Side-chain preferences of a minibinder against a Fur family regulator

The target was a bacterial transcriptional regulator of the Fur family, a group of metal-responsive DNA-binding proteins. Its site was largely helical, with contributions from a strand and nearby loops.

Target sequence: MERNTKQRDAIRQVFEEIARPLGPNEVLEAGRTRHAKLGIATVYRTINSLVDSGWLVPVELPGEPPRYERAGSEHHHHFRCRTCTRVFEIHGCPGELKDLAPAGFRLESHEVVLYGLCARCAAD

Starting minibinder, 67 residues: SPRKLLVKTLDLLLYITDKIVQRILRKIDKASKKDAKRLKRKLRRVWRIQDRMGKRFMRTKVEIARA

Here is the predicted structure of the unmutated complex.
């Protein structure tokens, strides 16, 4: 079956230009600025292919559909805006997480998701 | 295995319906104003179906990876 290289390139460019986790409909909207006829089925199938190859990783927030971001980012966490529902990357670790573990426990990993209003929605 | 079969089925359906969408888009490019309006309504219906299938497709993929 023939691959649509221009549509796949438009999708990759979206993820290269927007440095935050994106859902399929966000990818579609952004990708259509480059390729007006970009289809939602192509978005889903391309994202799946890019996850399978390791170029994208899923970002899973409780109770929400998956979003996707470029693989290979340095360690980061996520902020979810309750109003616009966009998800943003946040960098840096809270300095006190290891202090939350009981004495004698070894902290090996953590995941942080913050919830609130992004700058745009907080200004409203 | 049922989830893997579902993923394969949804992938095929997304592929097939995308061919239908591309055919409709080509017809819109050549259509009269009246015919284009009708075709755009049909296209919106197909897109809604694809979005539902795509959401299930991606959710099921995540579930398989967790298992």
């Amino acid at each position: 079956m023939e691959r649509n290289t221009k549509q796949r390139d438009a999708i990759r460019q979206v993820f290269e230009e927007i440095a935050r986790p994106l859902g399929p409909n966000e990818v579609l909207e952004a990708g259509r600025t480059r390729h007006a006829k970009l289809g939602i089925a192509t978005v889903y199938r391309t994202i799946n292919s890019l996850v399978d190859s390791g170029w994208l990783v899923p970002v899973e927030l409780p109770g929400e559909p998956p979003r996707y971001e470029r693989a290979g980012s340095e360690h980061h966490h996520h902020f979810r805006c309750r109003t616009c529902t966009r998800v943003f990357e946040i960098h840096g670790c809270p300095g006190e997480l290891k202090d939350l573990a009981p004495a004698g426990f070894r902290l090996e990993s953590h995941e942080v998701v913050l919830y609130g209003l992004c700058a745009r929605c907080a200004a409203d | 295995s049922p989830r893997k079969l579902l993923v394969k089925t949804l992938d095929l359906l997304l592929y097939i319906t995308d061919k239908i969408v591309q055919r409709i888009l080509r017809k819109i490019d050549k259509a009269s104003k009246k015919d284009a309006k009708r075709l755009k309504r049909k296209l919106r219906r197909v897109w809604r179906i694809q979005d539902r299938m795509g959401k299930r497709f991606m959710r099921t993929k995540v579930e398989i990876a967790r298992a």

All structures were modelled, and every binding effect is a prediction rather than a measurement. Each candidate was made from the baseline, meaning the best design up to that point, and compared with it. Substitutions were always in the binder, which met the target through two helices.

Predicted binding after substituting Asp29 to Leu was essentially unchanged. The aspartate, on the first helix, had formed a salt bridge with target Lys37, whereas leucine made no steady contact. Binder Phe57 meanwhile gained packing against target Tyr44. The bridge seemed dispensable, and the starting design remained the baseline.

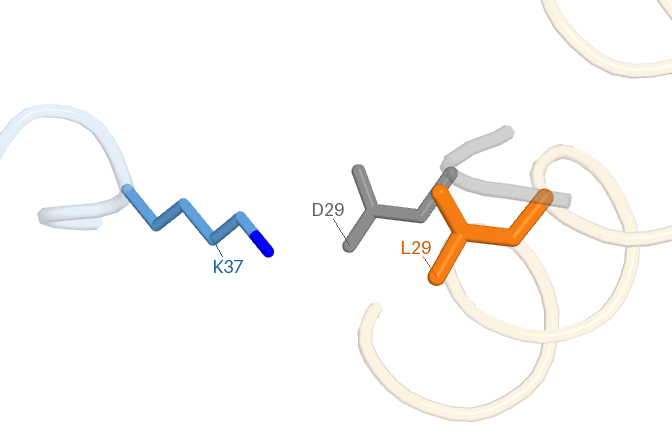
Asp29 to Leu beside target Lys37, with the old side chain in gray, the new one in orange and the target in blue. These views use one predicted model apiece and draw its polar contacts as dashes; the text counts only contacts that most of the models share.

Phe57 to Glu with Val62 to Lys appeared highly detrimental to modelled binding. On the second helix, Phe57 had rested against target Asn48, and Val62 against target Glu60 and Pro66. The variant could not be placed reliably. Charged groups may have suited these packing positions poorly, but their separate effects were unresolved.

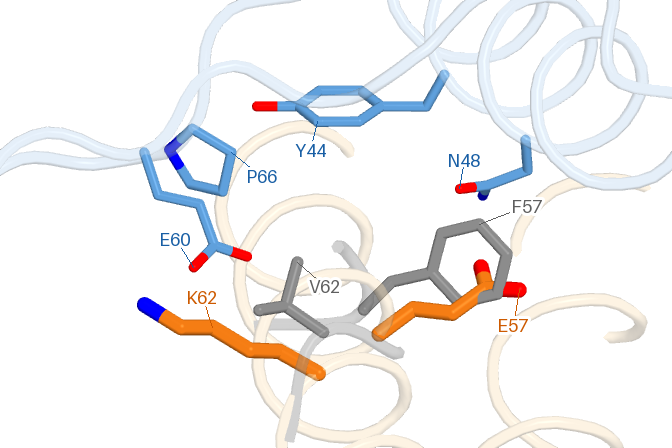
Phe57 to Glu and Val62 to Lys, with target Tyr44, Asn48, Glu60 and Pro66.

On the next prediction, Leu25 to Asn would make binding stronger. Both side chains only grazed target Lys37 from the first helix, so the contacts did not explain the gain, although a polar amide might suit the edge of an interface better than leucine. This candidate became the baseline, and Asn25 was carried forward.

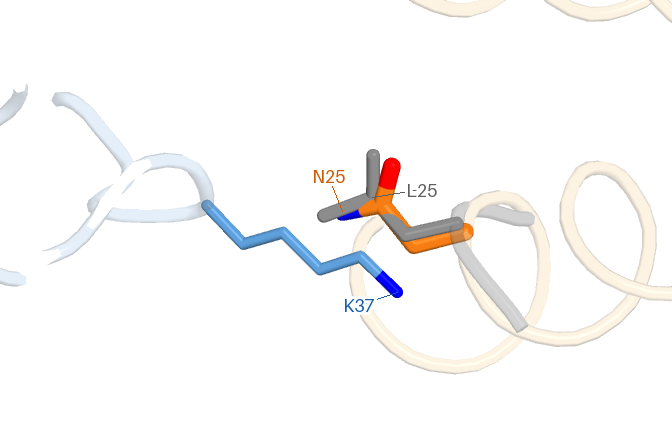
Leu25 to Asn beside target Lys37.

The candidate combining Asp11 to His and Asp18 to Thr was predicted to bind far worse. On the first helix, Asp11 had formed a salt bridge with target Arg45, while Asp18 had lain against target Ala41 and hydrogen-bonded to target Thr42. No dependable pose emerged, perhaps because both carboxylates were removed at once.

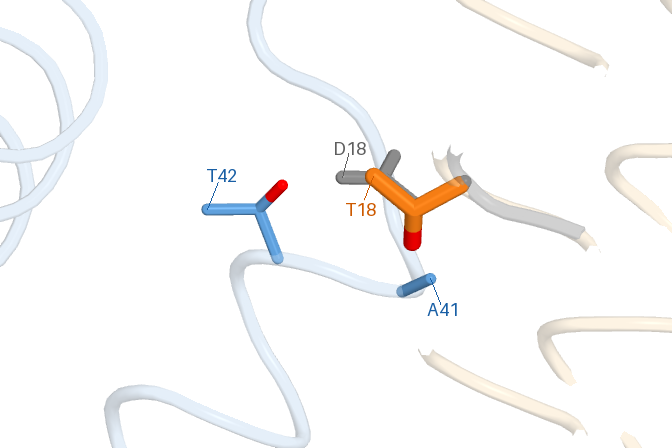
Asp18 to Thr near target Ala41 and Thr42, with the variant laid onto the earlier pose.

With Tyr15 to Leu, affinity was expected to decrease. Leucine still packed against target Arg45 from the first helix, but binder Val62 lost its contact with target Pro66. A flat aromatic ring may have offered the arginine a better surface than a branched aliphatic chain could.

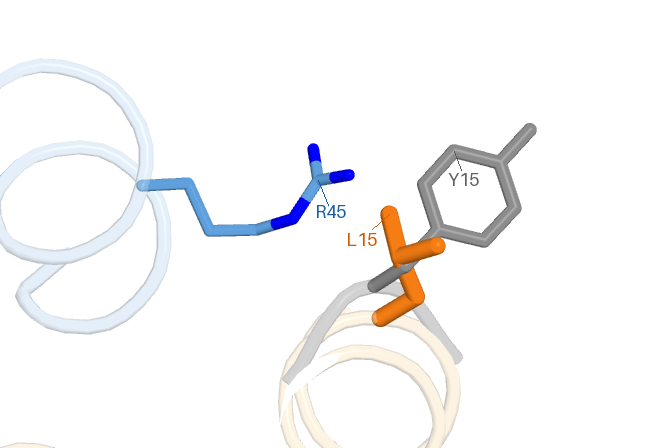
Tyr15 to Leu beside target Arg45.

Computed binding after Gly54 to Val and Met58 to Val was greatly reduced. On the second helix, Gly54 had only brushed target Tyr44, while Met58 had packed among target Tyr44, Asn48 and Tyr68. The complex could no longer be modelled with confidence. Valine might have crowded the first position or lacked reach at the second, and it is also a relatively poor helix former.

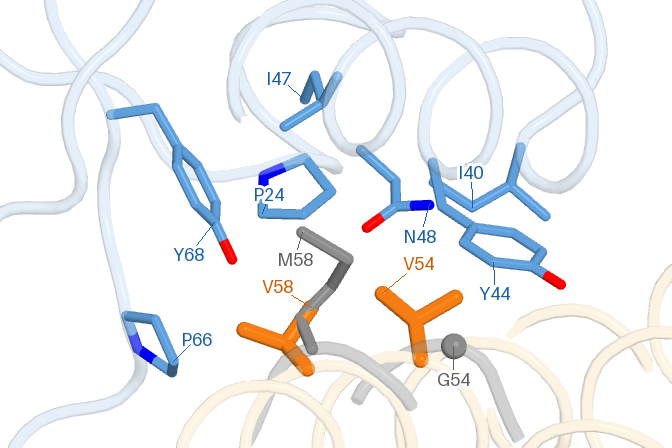
Gly54 to Val and Met58 to Val, with target residues including Tyr44, Asn48 and Tyr68.

Asp11 to Leu appeared detrimental to predicted binding. Leucine touched target Arg45 but could not pair with its charge, and the pose shifted. Binder Leu14 and Tyr15 lost their packing on that arginine, with Leu14 moving against target Ile40 and Tyr44. Binder Asp18 left target Ala41 and bridged to target Arg32. The original salt bridge therefore seemed to help hold the first helix in place.

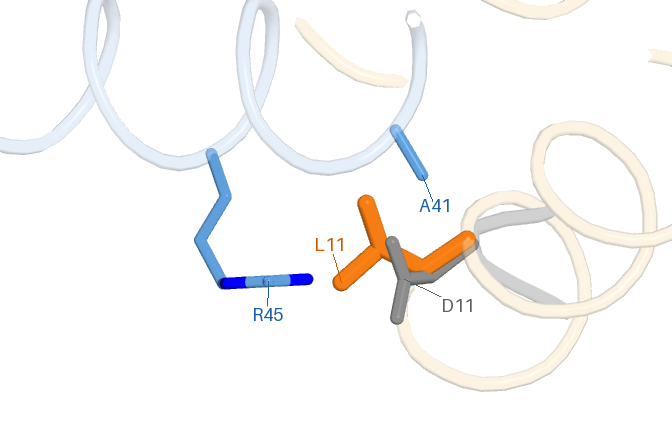
Asp11 to Leu near target Ala41 and Arg45, with the old binder laid onto the new pose.

According to the model, Asp18 to Leu would make binding much weaker. Leucine leaned on target Thr42, without the aspartate's hydrogen bond to it or its packing against target Ala41. Binder Asp51 also lost a hydrogen bond to target Asn25. The threonine hydroxyl probably favored a compact hydrogen-bond acceptor as its neighbour.

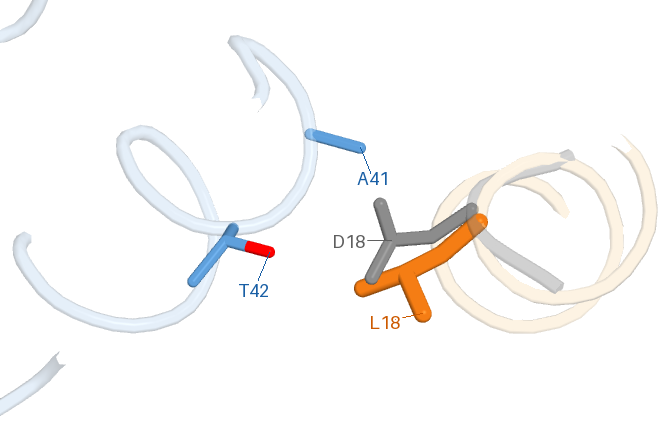
Asp18 to Leu beside target Ala41 and Thr42.

The Val62 to Ala candidate was predicted to bind about as well as the baseline. Valine had packed against target Pro58, Glu60 and Pro66, whereas alanine scarcely reached that glutamate. This packing apparently contributed little, although the baseline kept its valine.

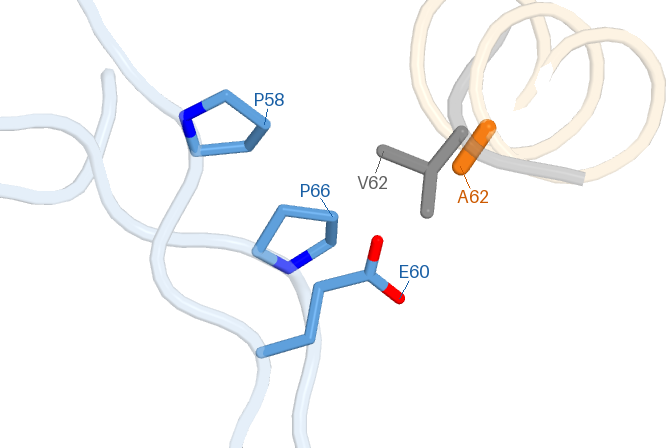
Val62 to Ala, with target Pro58, Glu60 and Pro66.

In the case of Met58 to Gly, affinity was expected to fall sharply. Methionine's packing against target Tyr44, Asn48 and Tyr68 gave way to glancing contact with target Tyr44, Arg45 and Asn48, and the binder adopted a different pose. The long side chain probably served as an anchor, though glycine may also have loosened the helix.

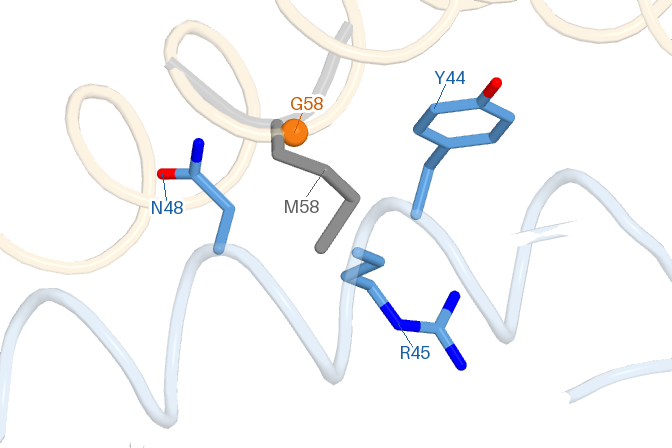
Met58 to Gly near target Tyr44, Arg45 and Asn48, with the old binder laid onto the new pose.

Modelled binding after Lys55 to Gln was about the same. The lysine, on the second helix, had only skimmed target Tyr44, and glutamine made similarly faint contact with target Tyr44 and Pro65. The charge seemed unimportant at this peripheral position, and the substitution was not retained.

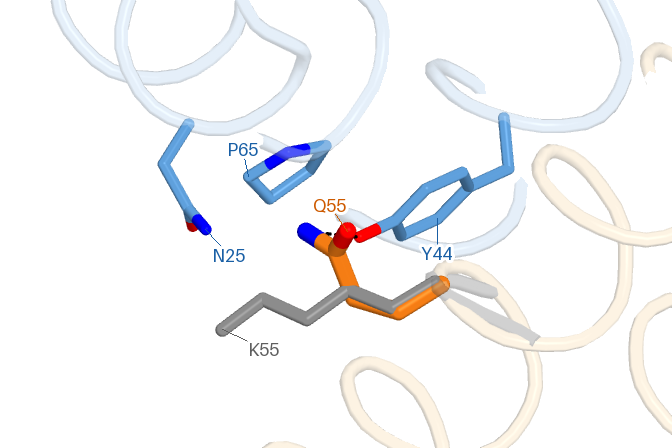
Lys55 to Gln, with target Asn25, Tyr44 and Pro65.

Asp11 to Ser with Asp51 to Ala appeared severely detrimental to computed binding. Asp11 had paired with target Arg45, and Asp51 had hydrogen-bonded to target Asn25 and Tyr44. No reliable placement was obtained with the shorter side chains. Losing the salt bridge was a plausible cause, but its share could not be isolated.

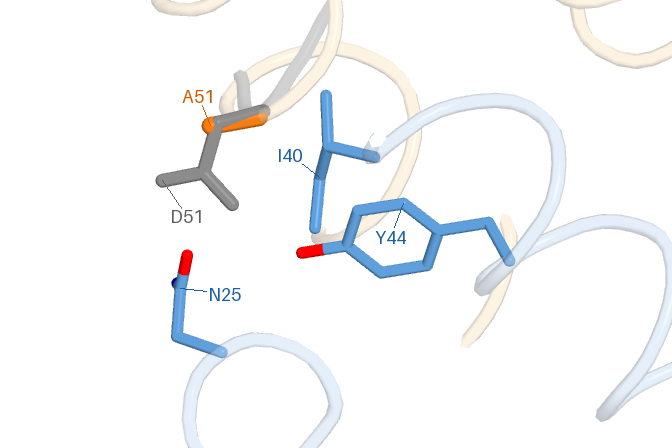
Asp51 to Ala near target Asn25, Ile40 and Tyr44, with the variant laid onto the earlier pose.

As predicted for the pair, Asp11 to Leu and Lys61 to Gln would make binding much weaker. Leu11 again merely packed against target Arg45, and the pose shifted, costing binder Leu14, Tyr15 and Asp18 packing contacts. On the second helix, Gln61 stayed against target Asn48 but lacked lysine's hydrogen bond to it and its salt bridge with target Asp52. Because Leu11 alone had been less damaging, Lys61 probably mattered too.

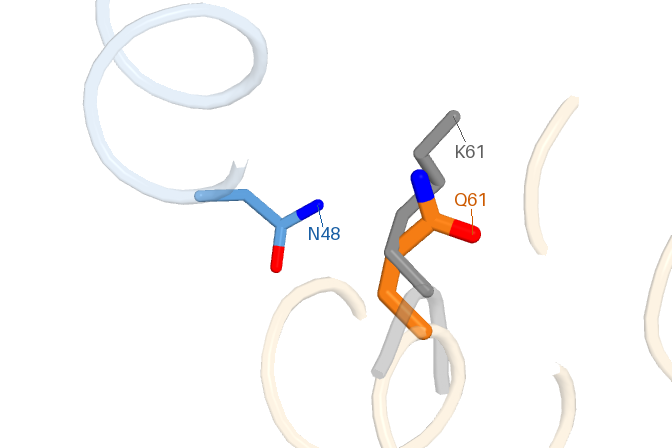
Lys61 to Gln near target Asn48, with the old binder laid onto the new pose.

The candidate carrying Gln50 to Trp and Arg59 to Val bound far worse in the model. On the second helix, Gln50 had lain against target Ile40 and Ala41, while Arg59 had lightly touched target Pro65 and Pro66. The variant's pose was uncertain. A bulky indole may not have fitted, although an effect of the valine could not be excluded.

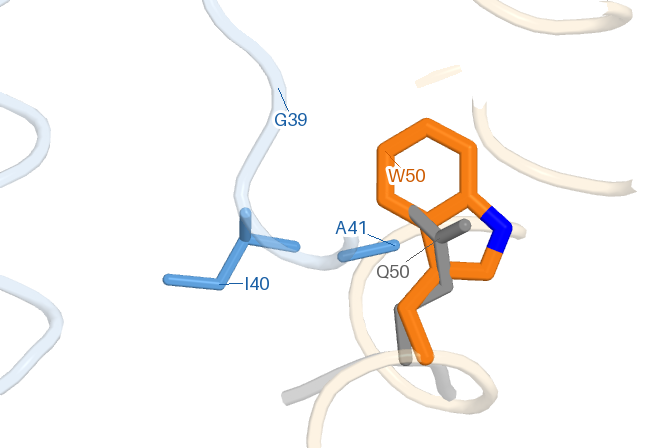
Gln50 to Trp, with target Gly39, Ile40 and Ala41.

With Phe57 to Leu and Met58 to Tyr, affinity was expected to drop steeply. Both original residues had contacted target Asn48, and methionine had also reached target Tyr44 and Tyr68. The new contacts could not be assigned with confidence. A rigid ring might have failed to fit where flexible methionine did, but neither substitution was examined alone.

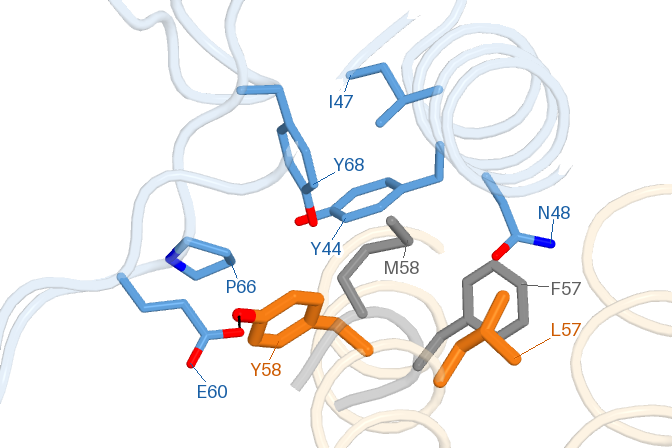
Phe57 to Leu and Met58 to Tyr, with target residues including Tyr44, Asn48 and Tyr68.

Predicted binding after Leu14 to Phe and Met53 to Ile was reduced. Phenylalanine kept leucine's contacts with target Ala41 and Arg45 and added target Tyr44, while binder position 53 made no steady contact in either form. However, binder Tyr15 separated from target Arg45, and binder Asp18 from target Ala41 and Thr42. The larger ring may have displaced its neighbours on the first helix.

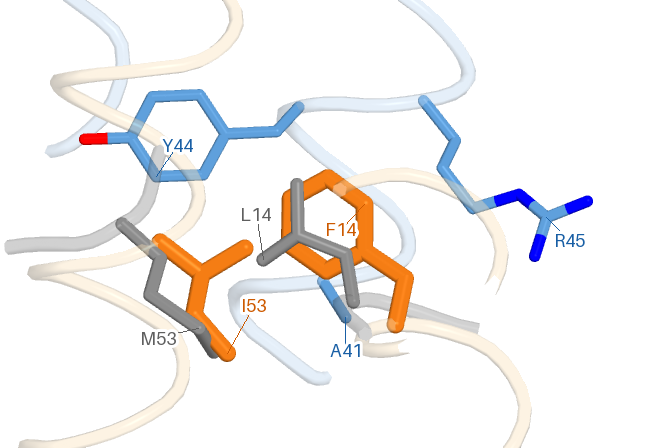
Leu14 to Phe and Met53 to Ile, with target Ala41, Tyr44 and Arg45.

Trp47 to Glu with Phe57 to Met appeared beneficial to modelled binding. On the second helix, tryptophan had packed against target Arg32 and Ile40; glutamate kept the isoleucine contact and formed a salt bridge with the arginine. Met57 retained contact with target Asn48 and added target Tyr44. Binder Lys61 gained packing against target Val51, while binder Asp51 lost its hydrogen bond to target Asn25. Charge pairing, more adaptable packing or both could have accounted for the gain, and both substitutions joined binder Asn25 in the new baseline.

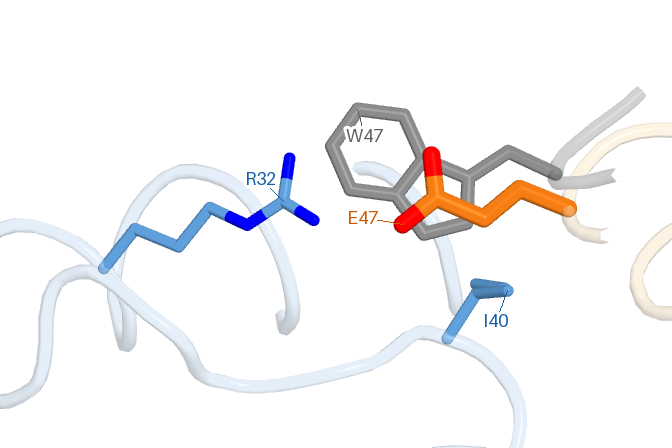
Trp47 to Glu beside target Arg32 and Ile40.

On the following prediction, Gln50 to Asn with Asp51 to Leu would leave binding much the same. Asn50 kept contact with target Ala41 but lost target Ile40, as did binder Glu47. Leu51 gave up the hydrogen bond to target Tyr44 while packing against both that tyrosine and target Ile40. Binder Arg26 also came close to the like-charged target Arg3. New nonpolar contact may have offset these costs, and the baseline stood.

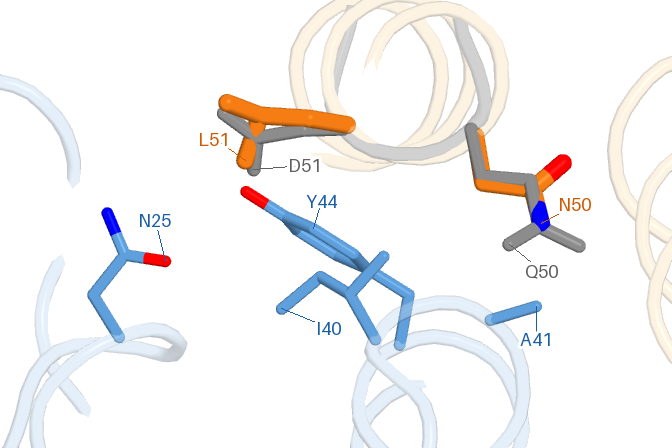
Gln50 to Asn and Asp51 to Leu, with target Asn25, Ile40, Ala41 and Tyr44.

The candidate pairing Leu14 to Phe with Asp29 to Tyr was predicted to bind far worse. Phe14 again added target Tyr44 as binder Tyr15 lost target Arg45, and Tyr29 offered no steady replacement for the bridge to target Lys37. Binder Lys61 also lost target Val51. New hydrogen bonds from binder Asp51 to target Asn25 and Tyr44, and packing of binder Met58 against target Ile47, did not compensate. The earlier tolerance of Leu29 cast suspicion on Phe14, but the contacts did not explain the size of the loss.

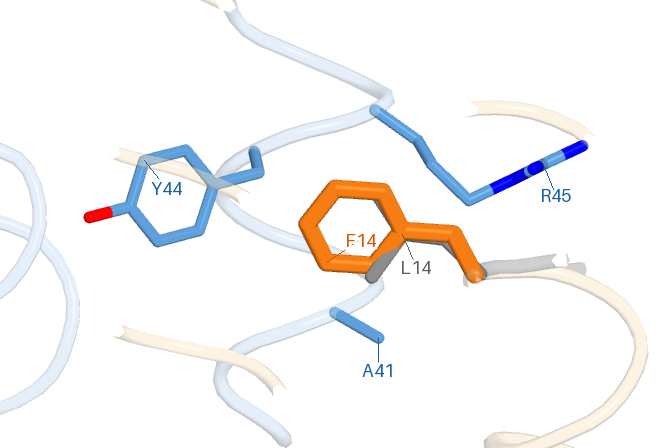
Leu14 to Phe, with target Ala41, Tyr44 and Arg45.

The best design overall carried Leu25 to Asn, Trp47 to Glu and Phe57 to Met. It ranked far above the start in predicted binding, and its interface was modelled with confidence.

Final sequence: SPRKLLVKTLDLLLYITDKIVQRINRKIDKASKKDAKRLKRKLRRVERIQDRMGKRMMRTKVEIARA

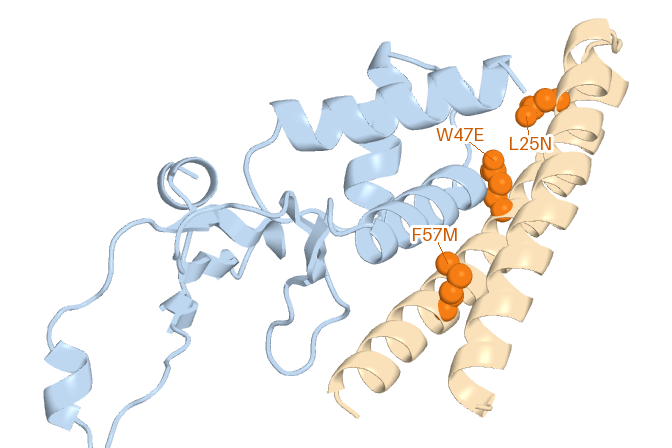
The whole final complex, with the target in pale blue, the binder in pale orange and side chains differing from the start as orange spheres.

On the binder's first helix, the predictions favored an acidic Asp11 and an aromatic Tyr15 at target Arg45, a modestly sized Leu14 nearby, and a hydrogen-bonding Asp18 at target Thr42. On the second, they favored a long, flexible Met58 among target Tyr44, Asn48 and Tyr68, and probably a basic Lys61 facing target Asp52. Binder Glu47 opposite target Arg32 and binder Met57 against target Tyr44 were supported only as a pair, and polar asparagine was preferred to leucine at binder position 25.

The models tolerated Leu29, Gln55, Ala62 and the Asn50 and Leu51 pair in the binder. They disfavored leucine at its positions 11, 15 and 18 and glycine at 58. Paired substitutions argued, less conclusively, against bulky rings at 14, 50 and 58, valines at 54 and 58, and the charges tried at 57 and 62.